# Editing an antibody against a DUF4258 domain-containing protein

The target is a DUF4258 domain-containing protein.

Target sequence: MDIKKIQTKIKSGEYEISYHAEKERYAEDIDIHDLETAILNGEILEEYVHDPRGPSCLILGYSKGRPIHIVCGYTKTGWIRIITVYIPKAPKWIDEKTRAKGEKNGS

Starting antibody Fv, numbered sequentially along each chain: VH: QVQLVQSGAEVKKPGASVKVSCKASGYTFTNYDIEWVRQAPRQGLEWMGEILPFRGNARLNQKFKDRVTMTRDTSTSTVYMELSSLRSEDTAVYYCARWSDGSYAAYWGQGTLVTVSS VL: DIVMTQTPLSLSVTPGQPASISCRSSQSLVYKDGYTSLYWYLHKPGQPPQLLIYEASKRASGVPDRFSGSGSGTDFTLKISRVEAEDVGVYYCMQTKFDSLTFGGGTKVEIK

Computed backbone of the complex, before any changes:
Amino acid sequence: MDIKKIQTKIKSGEYEISYHAEKERYAEDIDIHDLETAILNGEILEEYVHDPRGPSCLILGYSKGRPIHIVCGYTKTGWIRIITVYIPKAPKWIDEKTRAKGEKNGS
Amino acid sequence: QVQLVQSGAEVKKPGASVKVSCKASGYTFTNYDIEWVRQAPRQGLEWMGEILPFRGNARLNQKFKDRVTMTRDTSTSTVYMELSSLRSEDTAVYYCARWSDGSYAAYWGQGTLVTVSS
Amino acid sequence: DIVMTQTPLSLSVTPGQPASISCRSSQSLVYKDGYTSLYWYLHKPGQPPQLLIYEASKRASGVPDRFSGSGSGTDFTLKISRVEAEDVGVYYCMQTKFDSLTFGGGTKVEIK
């Protein structure tokens, strides 16, 4: 997946947010501005090419210094689907870029 | 490299308006929020608001929301902060700033002195 | 609205001696996930503000290890283990949790 292409889709409004990601972002006080900002300054940390639901990636970005992880993929029509949104923290993450040893990817 | 270059000093009378510019370079302008912060003489730092340039939408400090307008021009990579109905207590150095990614220091403009005097 | 209170208002420190600056917020700066939205800035005369500490305790890139941040919930501390001449300026705590940036009133650090 290409971060520049993803960012272009976000800027044009060609994205949707899953029900799961909506619940997660509300629980963490991540508004739409925060979500968009984090993707626009984001980088791809991991790619999940064998996901049964189709290829997806993990993006790390920031809003006002707060690190945010976004998992996204493409819809059949070529939009971005935001699958999950969360704040990286212990024990799964040592820091915002480094997954703890032995932790599982995705989901 | 990331640079934020602000417009020059202004002297204004009470009741006037001032529009400070902040020209960005060295990064994708539309991808990062720009913050506006001021410091009055012998006072601390005060946040005025922020703008996300790709949409042009802003979040404003409630103290200023009736007097501040934040806009941008994506063709020149420039954000603007306009403060209206100026008062003597609006005399300050006005800064624009961009957040860094993680552990880097935030990027700041050089500051713009606005003096409001009768 | 959130209030950020710094103490002391000023410090006069002999070179090489430690300094400690306190910041208290009127509301918790810790998100449910444990992220602490507390930052420390140094504003030196004639320069823009400089980020020292983010997430309450993490040093920004290029910041000397004599600077350390600590704290919990509403109470935070910036320590300088050995104050040097270049540390002169006004120190600010700042928060970002409540869809706003709120600075403390500042602490001026001077060398005796």

All structures and binding effects here are computed, not measured in a laboratory.

## 1. Light-chain Y35F

The light-chain Y35F mutant's affinity is estimated to be higher than that of the starting design. The tyrosine hydrogen-bonds to the backbone of target G65 and rests against R66 and P67. Phenylalanine gives up that bond but lies against all three, while light-chain Y31 loses contact with target D29. The ring seems to matter more here than the hydroxyl. This mutant becomes the current lead.

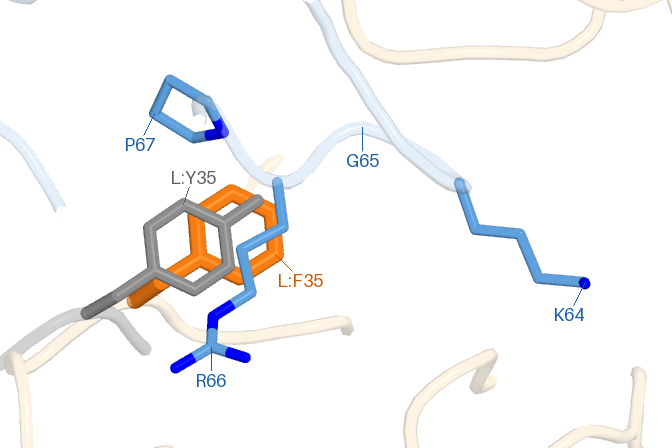
Light-chain Y35F beside target K64, G65, R66 and P67, with the old side chain gray, the new one orange and target residues blue. Each close-up shows one of several predicted models, with close polar atoms joined by dashes; some don't hold up in repeat predictions, and the text doesn't count them.

## 2. Heavy-chain E35Y + F54M + D101I

Following heavy-chain E35Y + F54M + D101I, the target is predicted to be bound far worse than by the current lead. Beforehand, heavy-chain F54 sits against target K11, E36 and L40, while heavy-chain E35 and D101 graze target K64 and Y62, respectively. The mutant cannot be placed reliably on the target, so contacts cannot explain the loss. The edits are dropped.

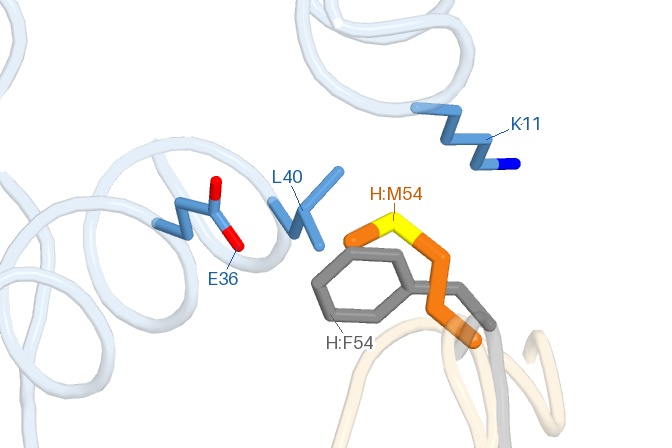
Heavy-chain F54M beside target K11, E36 and L40.

## 3. Heavy-chain L52I + D101G + light-chain D33S

With heavy-chain L52I + D101G + light-chain D33S, predicted affinity increases. Isoleucine keeps leucine's contact with target H33, and glycine, like the aspartate it replaces, only brushes the surface around target Y62. Light-chain D33 forms a salt bridge with target R66 but lies near the negatively charged E28. Serine loses the bridge, hydrogen-bonds through its backbone to target E28 and still touches I87. Relief of repulsion may help, though no edit is isolated. All three carry forward.

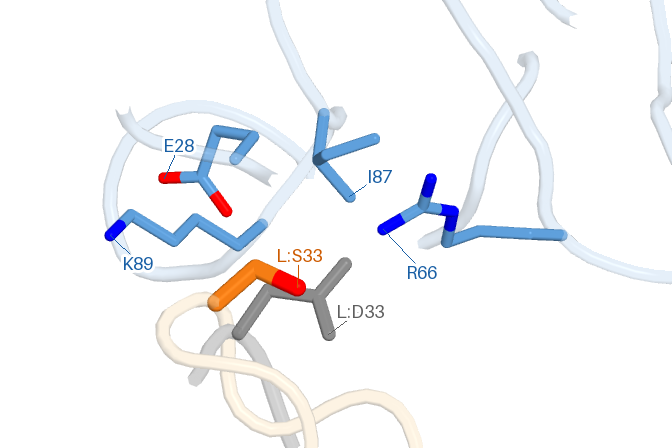
Light-chain D33S beside target E28, R66, I87 and K89.

## 4. Heavy-chain F54L + light-chain T96G

Heavy-chain F54L + light-chain T96G yields a binder expected to grip the target far less firmly than the current lead. Leucine reaches target K11 but no longer E36 or L40, and glycine loses threonine's hydrogen bond to the target K64 backbone. The antibody shifts, and heavy-chain T30 loses its bond to target K11. Either edit could be responsible, and neither is kept.

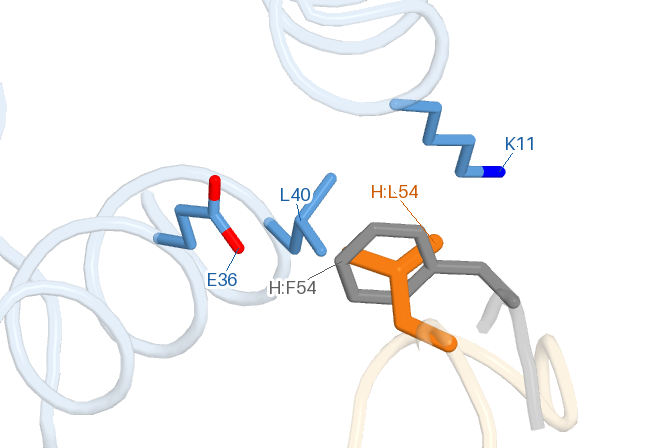
Heavy-chain F54L beside target K11, E36 and L40.

## 5. Heavy-chain N31Y + D33Y + light-chain F35T

Modelled binding under heavy-chain N31Y + D33Y + light-chain F35T is severely impaired. Heavy-chain Y31 trades asparagine's hydrogen bonds to target K11 and L40 for one to N41, and heavy-chain Y33 spreads from target H33 onto D34, T37 and K64. Meanwhile, threonine loses the ring's packing on target G65, R66 and P67, and light-chain Y39 and T96 release the target K64 backbone. The new contacts apparently cannot repay these losses, and the current lead stands.

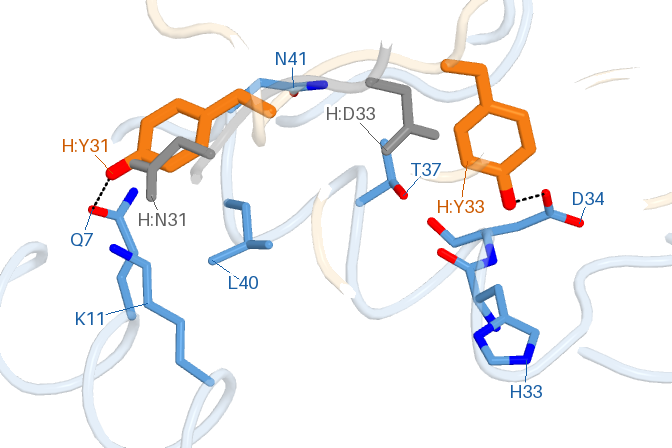
Heavy-chain N31Y + D33Y among target K11, H33, D34, T37, L40 and N41.

## 6. Light-chain Y31Q

The light-chain Y31Q mutant's affinity is estimated to be far lower than that of the current lead. In the lead, tyrosine lies against target D29 and R66, whereas glutamine only skims R66. A flexible amide is probably a poor substitute for a broad ring beside arginine. Tyrosine stays.

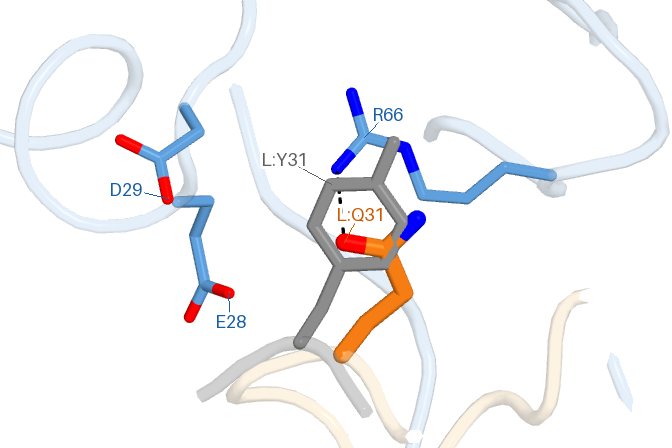
Light-chain Y31Q beside target E28, D29 and R66.

## 7. Light-chain Y31E

Following light-chain Y31E, the target is predicted to be bound much worse than by the current lead. Glutamate loses contact with target D29 but forms a salt bridge with R66, and light-chain K32 gains another with target D29. Charge pairs carry a cost in shedding water, which may be why they fail to replace the ring. The edit is discarded.

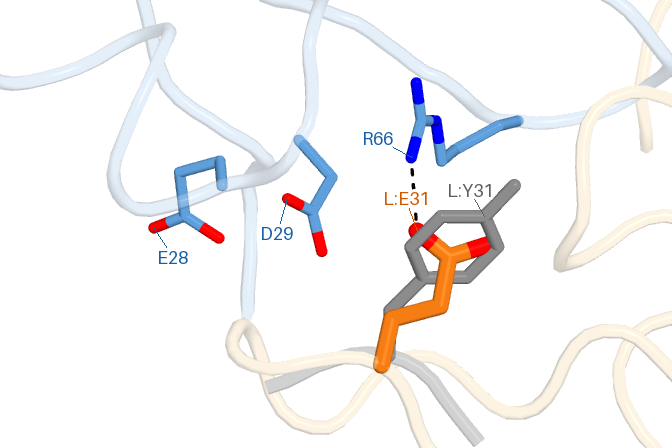
Light-chain Y31E beside target E28, D29 and R66.

## 8. Light-chain Y31V + S33G + F35Y

With light-chain Y31V + S33G + F35Y, computed affinity decreases sharply. Valine touches target R66 but not D29, and glycine loses serine's hold on target E28 and I87. The restored tyrosine leaves target G65 and R66 for I87 and the P88 backbone, keeping P67. Light-chain Y39 also loses its bond to target K64, and heavy-chain R59 its salt bridge with target D31. The edits' effects cannot be separated, and none is kept.

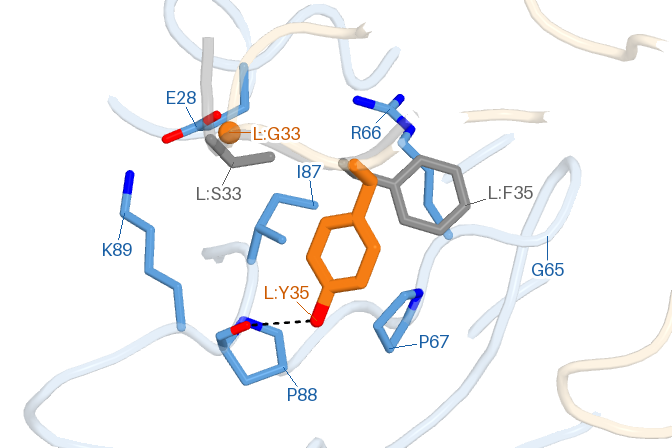
Light-chain F35Y + S33G among target E28, G65, R66, P67, I87 and P88.

## 9. Heavy-chain W99Q + S103A

Heavy-chain W99Q + S103A yields a binder expected to grip the target more firmly than the current lead. Tryptophan presses on target K64, while glutamine lightly touches T37, N41 and the stretch from Y62 to G65. Alanine loses serine's faint contact with target G65. Elsewhere, bonds to target D31 and E28 disappear, as does a repulsion between light-chain D99 and target D31. The contacts do not clearly explain the gain. Both edits enter the current lead.

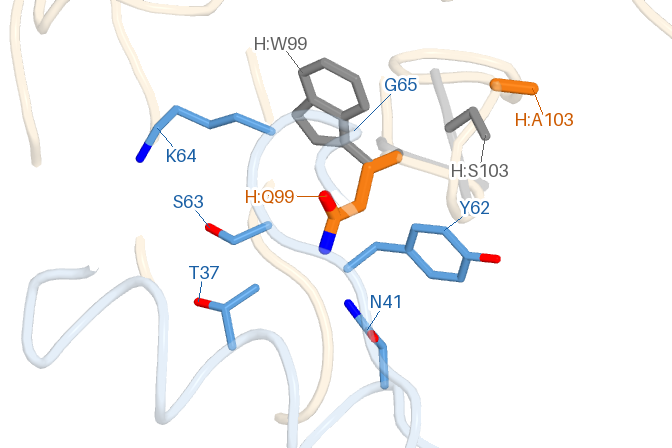
Heavy-chain W99Q + S103A among target T37, N41, Y62, S63, K64 and G65.

## 10. Heavy-chain Q99W + G101E + light-chain T96I

Predicted binding under heavy-chain Q99W + G101E + light-chain T96I is greatly impaired. Tryptophan returns to target K64, and glutamate, like glycine, hardly reaches the target. Isoleucine touches K64 but lacks threonine's hydrogen bond to its backbone, and heavy-chain Y104 loses contact with the same lysine. Crowding and the missing bond may both contribute. The current lead is unchanged.

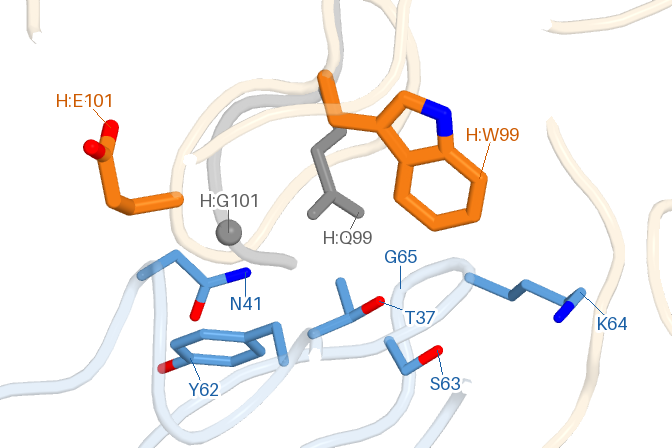
Heavy-chain Q99W + G101E among target T37, N41, Y62, S63, K64 and G65.

## 11. Heavy-chain F54K + G102W + light-chain Y31K

The affinity of heavy-chain F54K + G102W + light-chain Y31K is estimated to be far below that of the current lead. Lysines replace rings that rest on positively charged target K11 and R66, and tryptophan replaces a glycine near target Y62 and G65. Repulsion and crowding are plausible, but no dependable structure of the complex emerges to support either. All three edits are dropped.

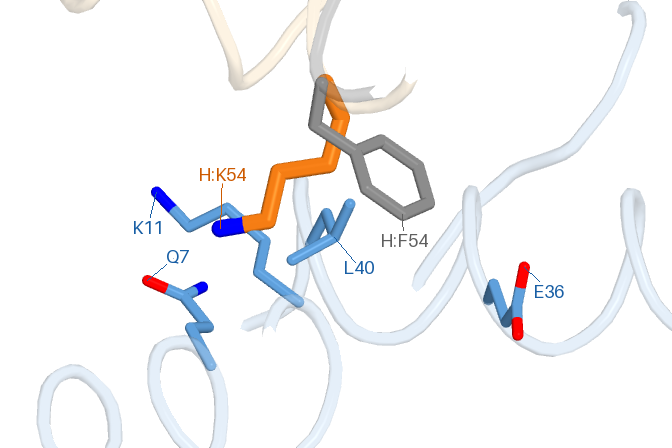
Heavy-chain F54K, overlaid on the current lead's pose, beside target Q7, K11, E36 and L40.

## 12. Heavy-chain Y104P

Following heavy-chain Y104P, the target is predicted to be bound better than by the current lead. Tyrosine contacts target K64, while proline contacts both K64 and G65. Heavy-chain E35 and E50 gain salt bridges with that lysine, and heavy-chain Q99 gains a hydrogen bond to its backbone. The smaller, more rigid residue may shape the loop so that the lysine settles among these partners. The edit carries forward.

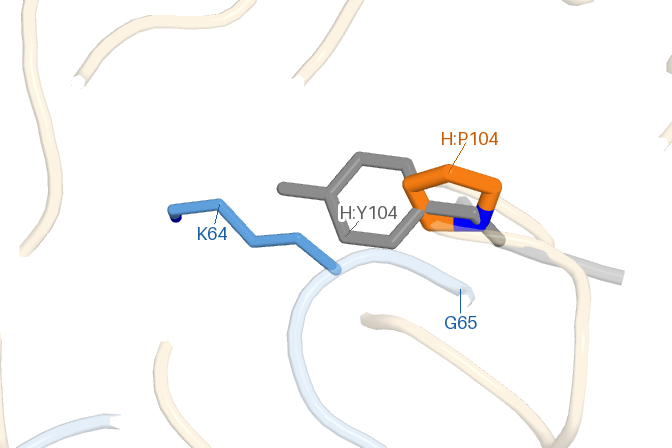
Heavy-chain Y104P beside target K64 and G65.

## 13. Heavy-chain F54D

The heavy-chain F54D mutant's computed affinity falls steeply. Aspartate still touches target K11 but loses L40. The salt bridge from heavy-chain E35 to target K64 also goes, along with light-chain F35's contact with target G65. A short, charged side chain probably cannot cover the leucine as a nonpolar ring does. Phenylalanine stays.

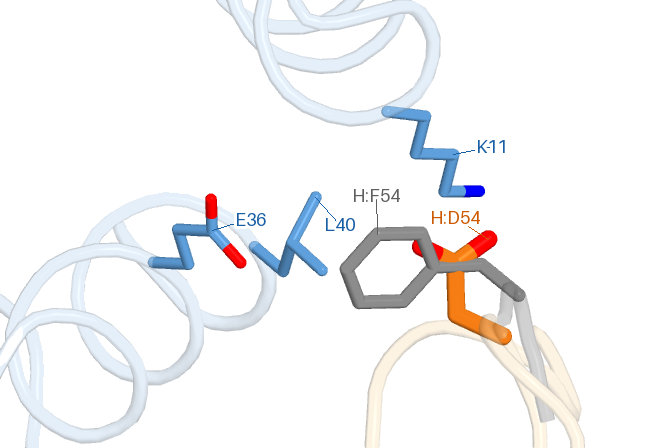
Heavy-chain F54D beside target K11, E36 and L40.

## 14. Heavy-chain D33G

Heavy-chain D33G yields a binder expected to grip the target less firmly than the current lead. Aspartate hydrogen-bonds to target H33, whereas glycine makes no lasting contact. The antibody shifts, and both salt bridges to target K64 break, suggesting that the aspartate helps align the wider interface. The edit is not kept.

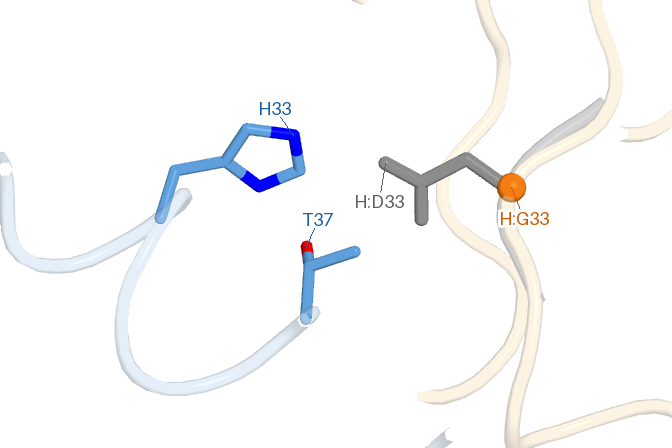
Heavy-chain D33G beside target H33 and T37.

## 15. Heavy-chain R55G

Modelled binding under heavy-chain R55G is strongly impaired. Arginine forms a salt bridge with target E36, and glycine offers nothing in its place. Heavy-chain E35 also loses its bridge to target K64. The arginine appears to be an anchor, and it remains in the current lead.

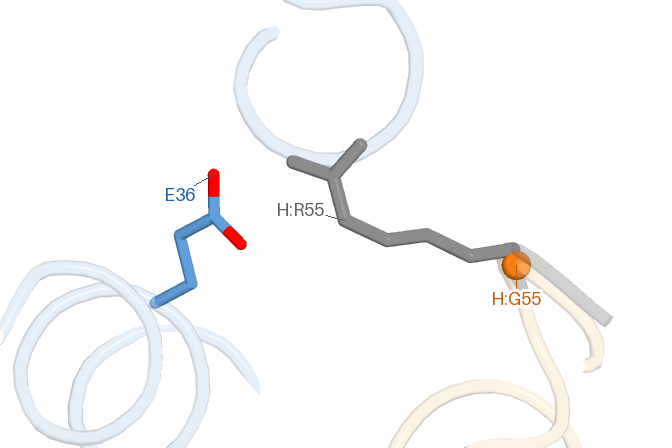
Heavy-chain R55G beside target E36.

## 16. Heavy-chain F54Y + light-chain T96G

The affinity of heavy-chain F54Y + light-chain T96G is estimated to be much lower than that of the current lead. Tyrosine keeps the ring's contacts with target K11 and L40 and adds a hydrogen bond to E36, while glycine loses the bond to the target K64 backbone. Both mutants containing light-chain T96G fare badly, which casts suspicion on it, but it is never tested alone. Neither edit is kept.

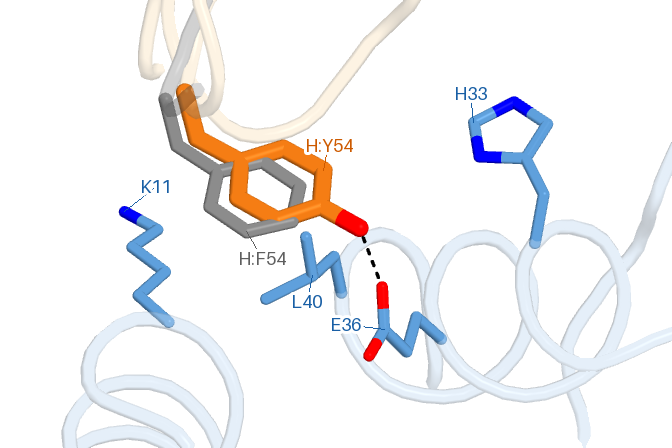
Heavy-chain F54Y beside target K11, H33, E36 and L40.

## What this target wants from a binder

The best design is mutant 12, predicted to bind far better than the start. It carries heavy-chain L52I + W99Q + D101G + S103A + Y104P and light-chain D33S + Y35F.

Final sequence: VH: QVQLVQSGAEVKKPGASVKVSCKASGYTFTNYDIEWVRQAPRQGLEWMGEIIPFRGNARLNQKFKDRVTMTRDTSTSTVYMELSSLRSEDTAVYYCARQSGGAPAAYWGQGTLVTVSS VL: DIVMTQTPLSLSVTPGQPASISCRSSQSLVYKSGFTSLYWYLHKPGQPPQLLIYEASKRASGVPDRFSGSGSGTDFTLKISRVEAEDVGVYYCMQTKFDSLTFGGGTKVEIK

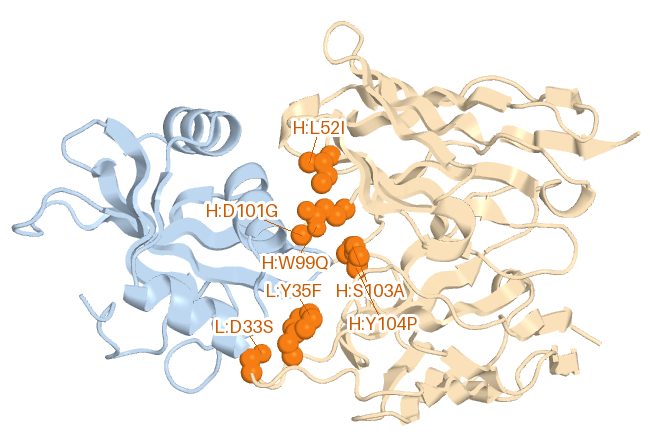
The final complex, with the target pale blue, the binder pale orange and side chains that differ from the start as orange spheres.

The predictions favor a polar pocket around target K64. Heavy-chain E35 and E50 pair with its charge, while heavy-chain Q99 and light-chain Y39 and T96 hydrogen-bond to its backbone. A compact proline suits the neighboring heavy-chain position 104.

Along the target's helices, they favor a nonpolar ring at heavy-chain 54 against target K11 and L40, arginine at heavy-chain 55 for target E36, and aspartate at heavy-chain 33 for target H33. The small polar heavy-chain T30 and N31 add hydrogen bonds to target K11. Around target R66, they favor the aromatic light-chain Y31 and F35, and possibly a neutral light-chain residue 33 near target E28.

They argue against replacing light-chain Y31 or heavy-chain F54 with nonaromatic polar or charged residues, and against trimming polar anchors to glycine. New hydrogen bonds and salt bridges do not ensure stronger predicted binding when established contacts are lost in exchange.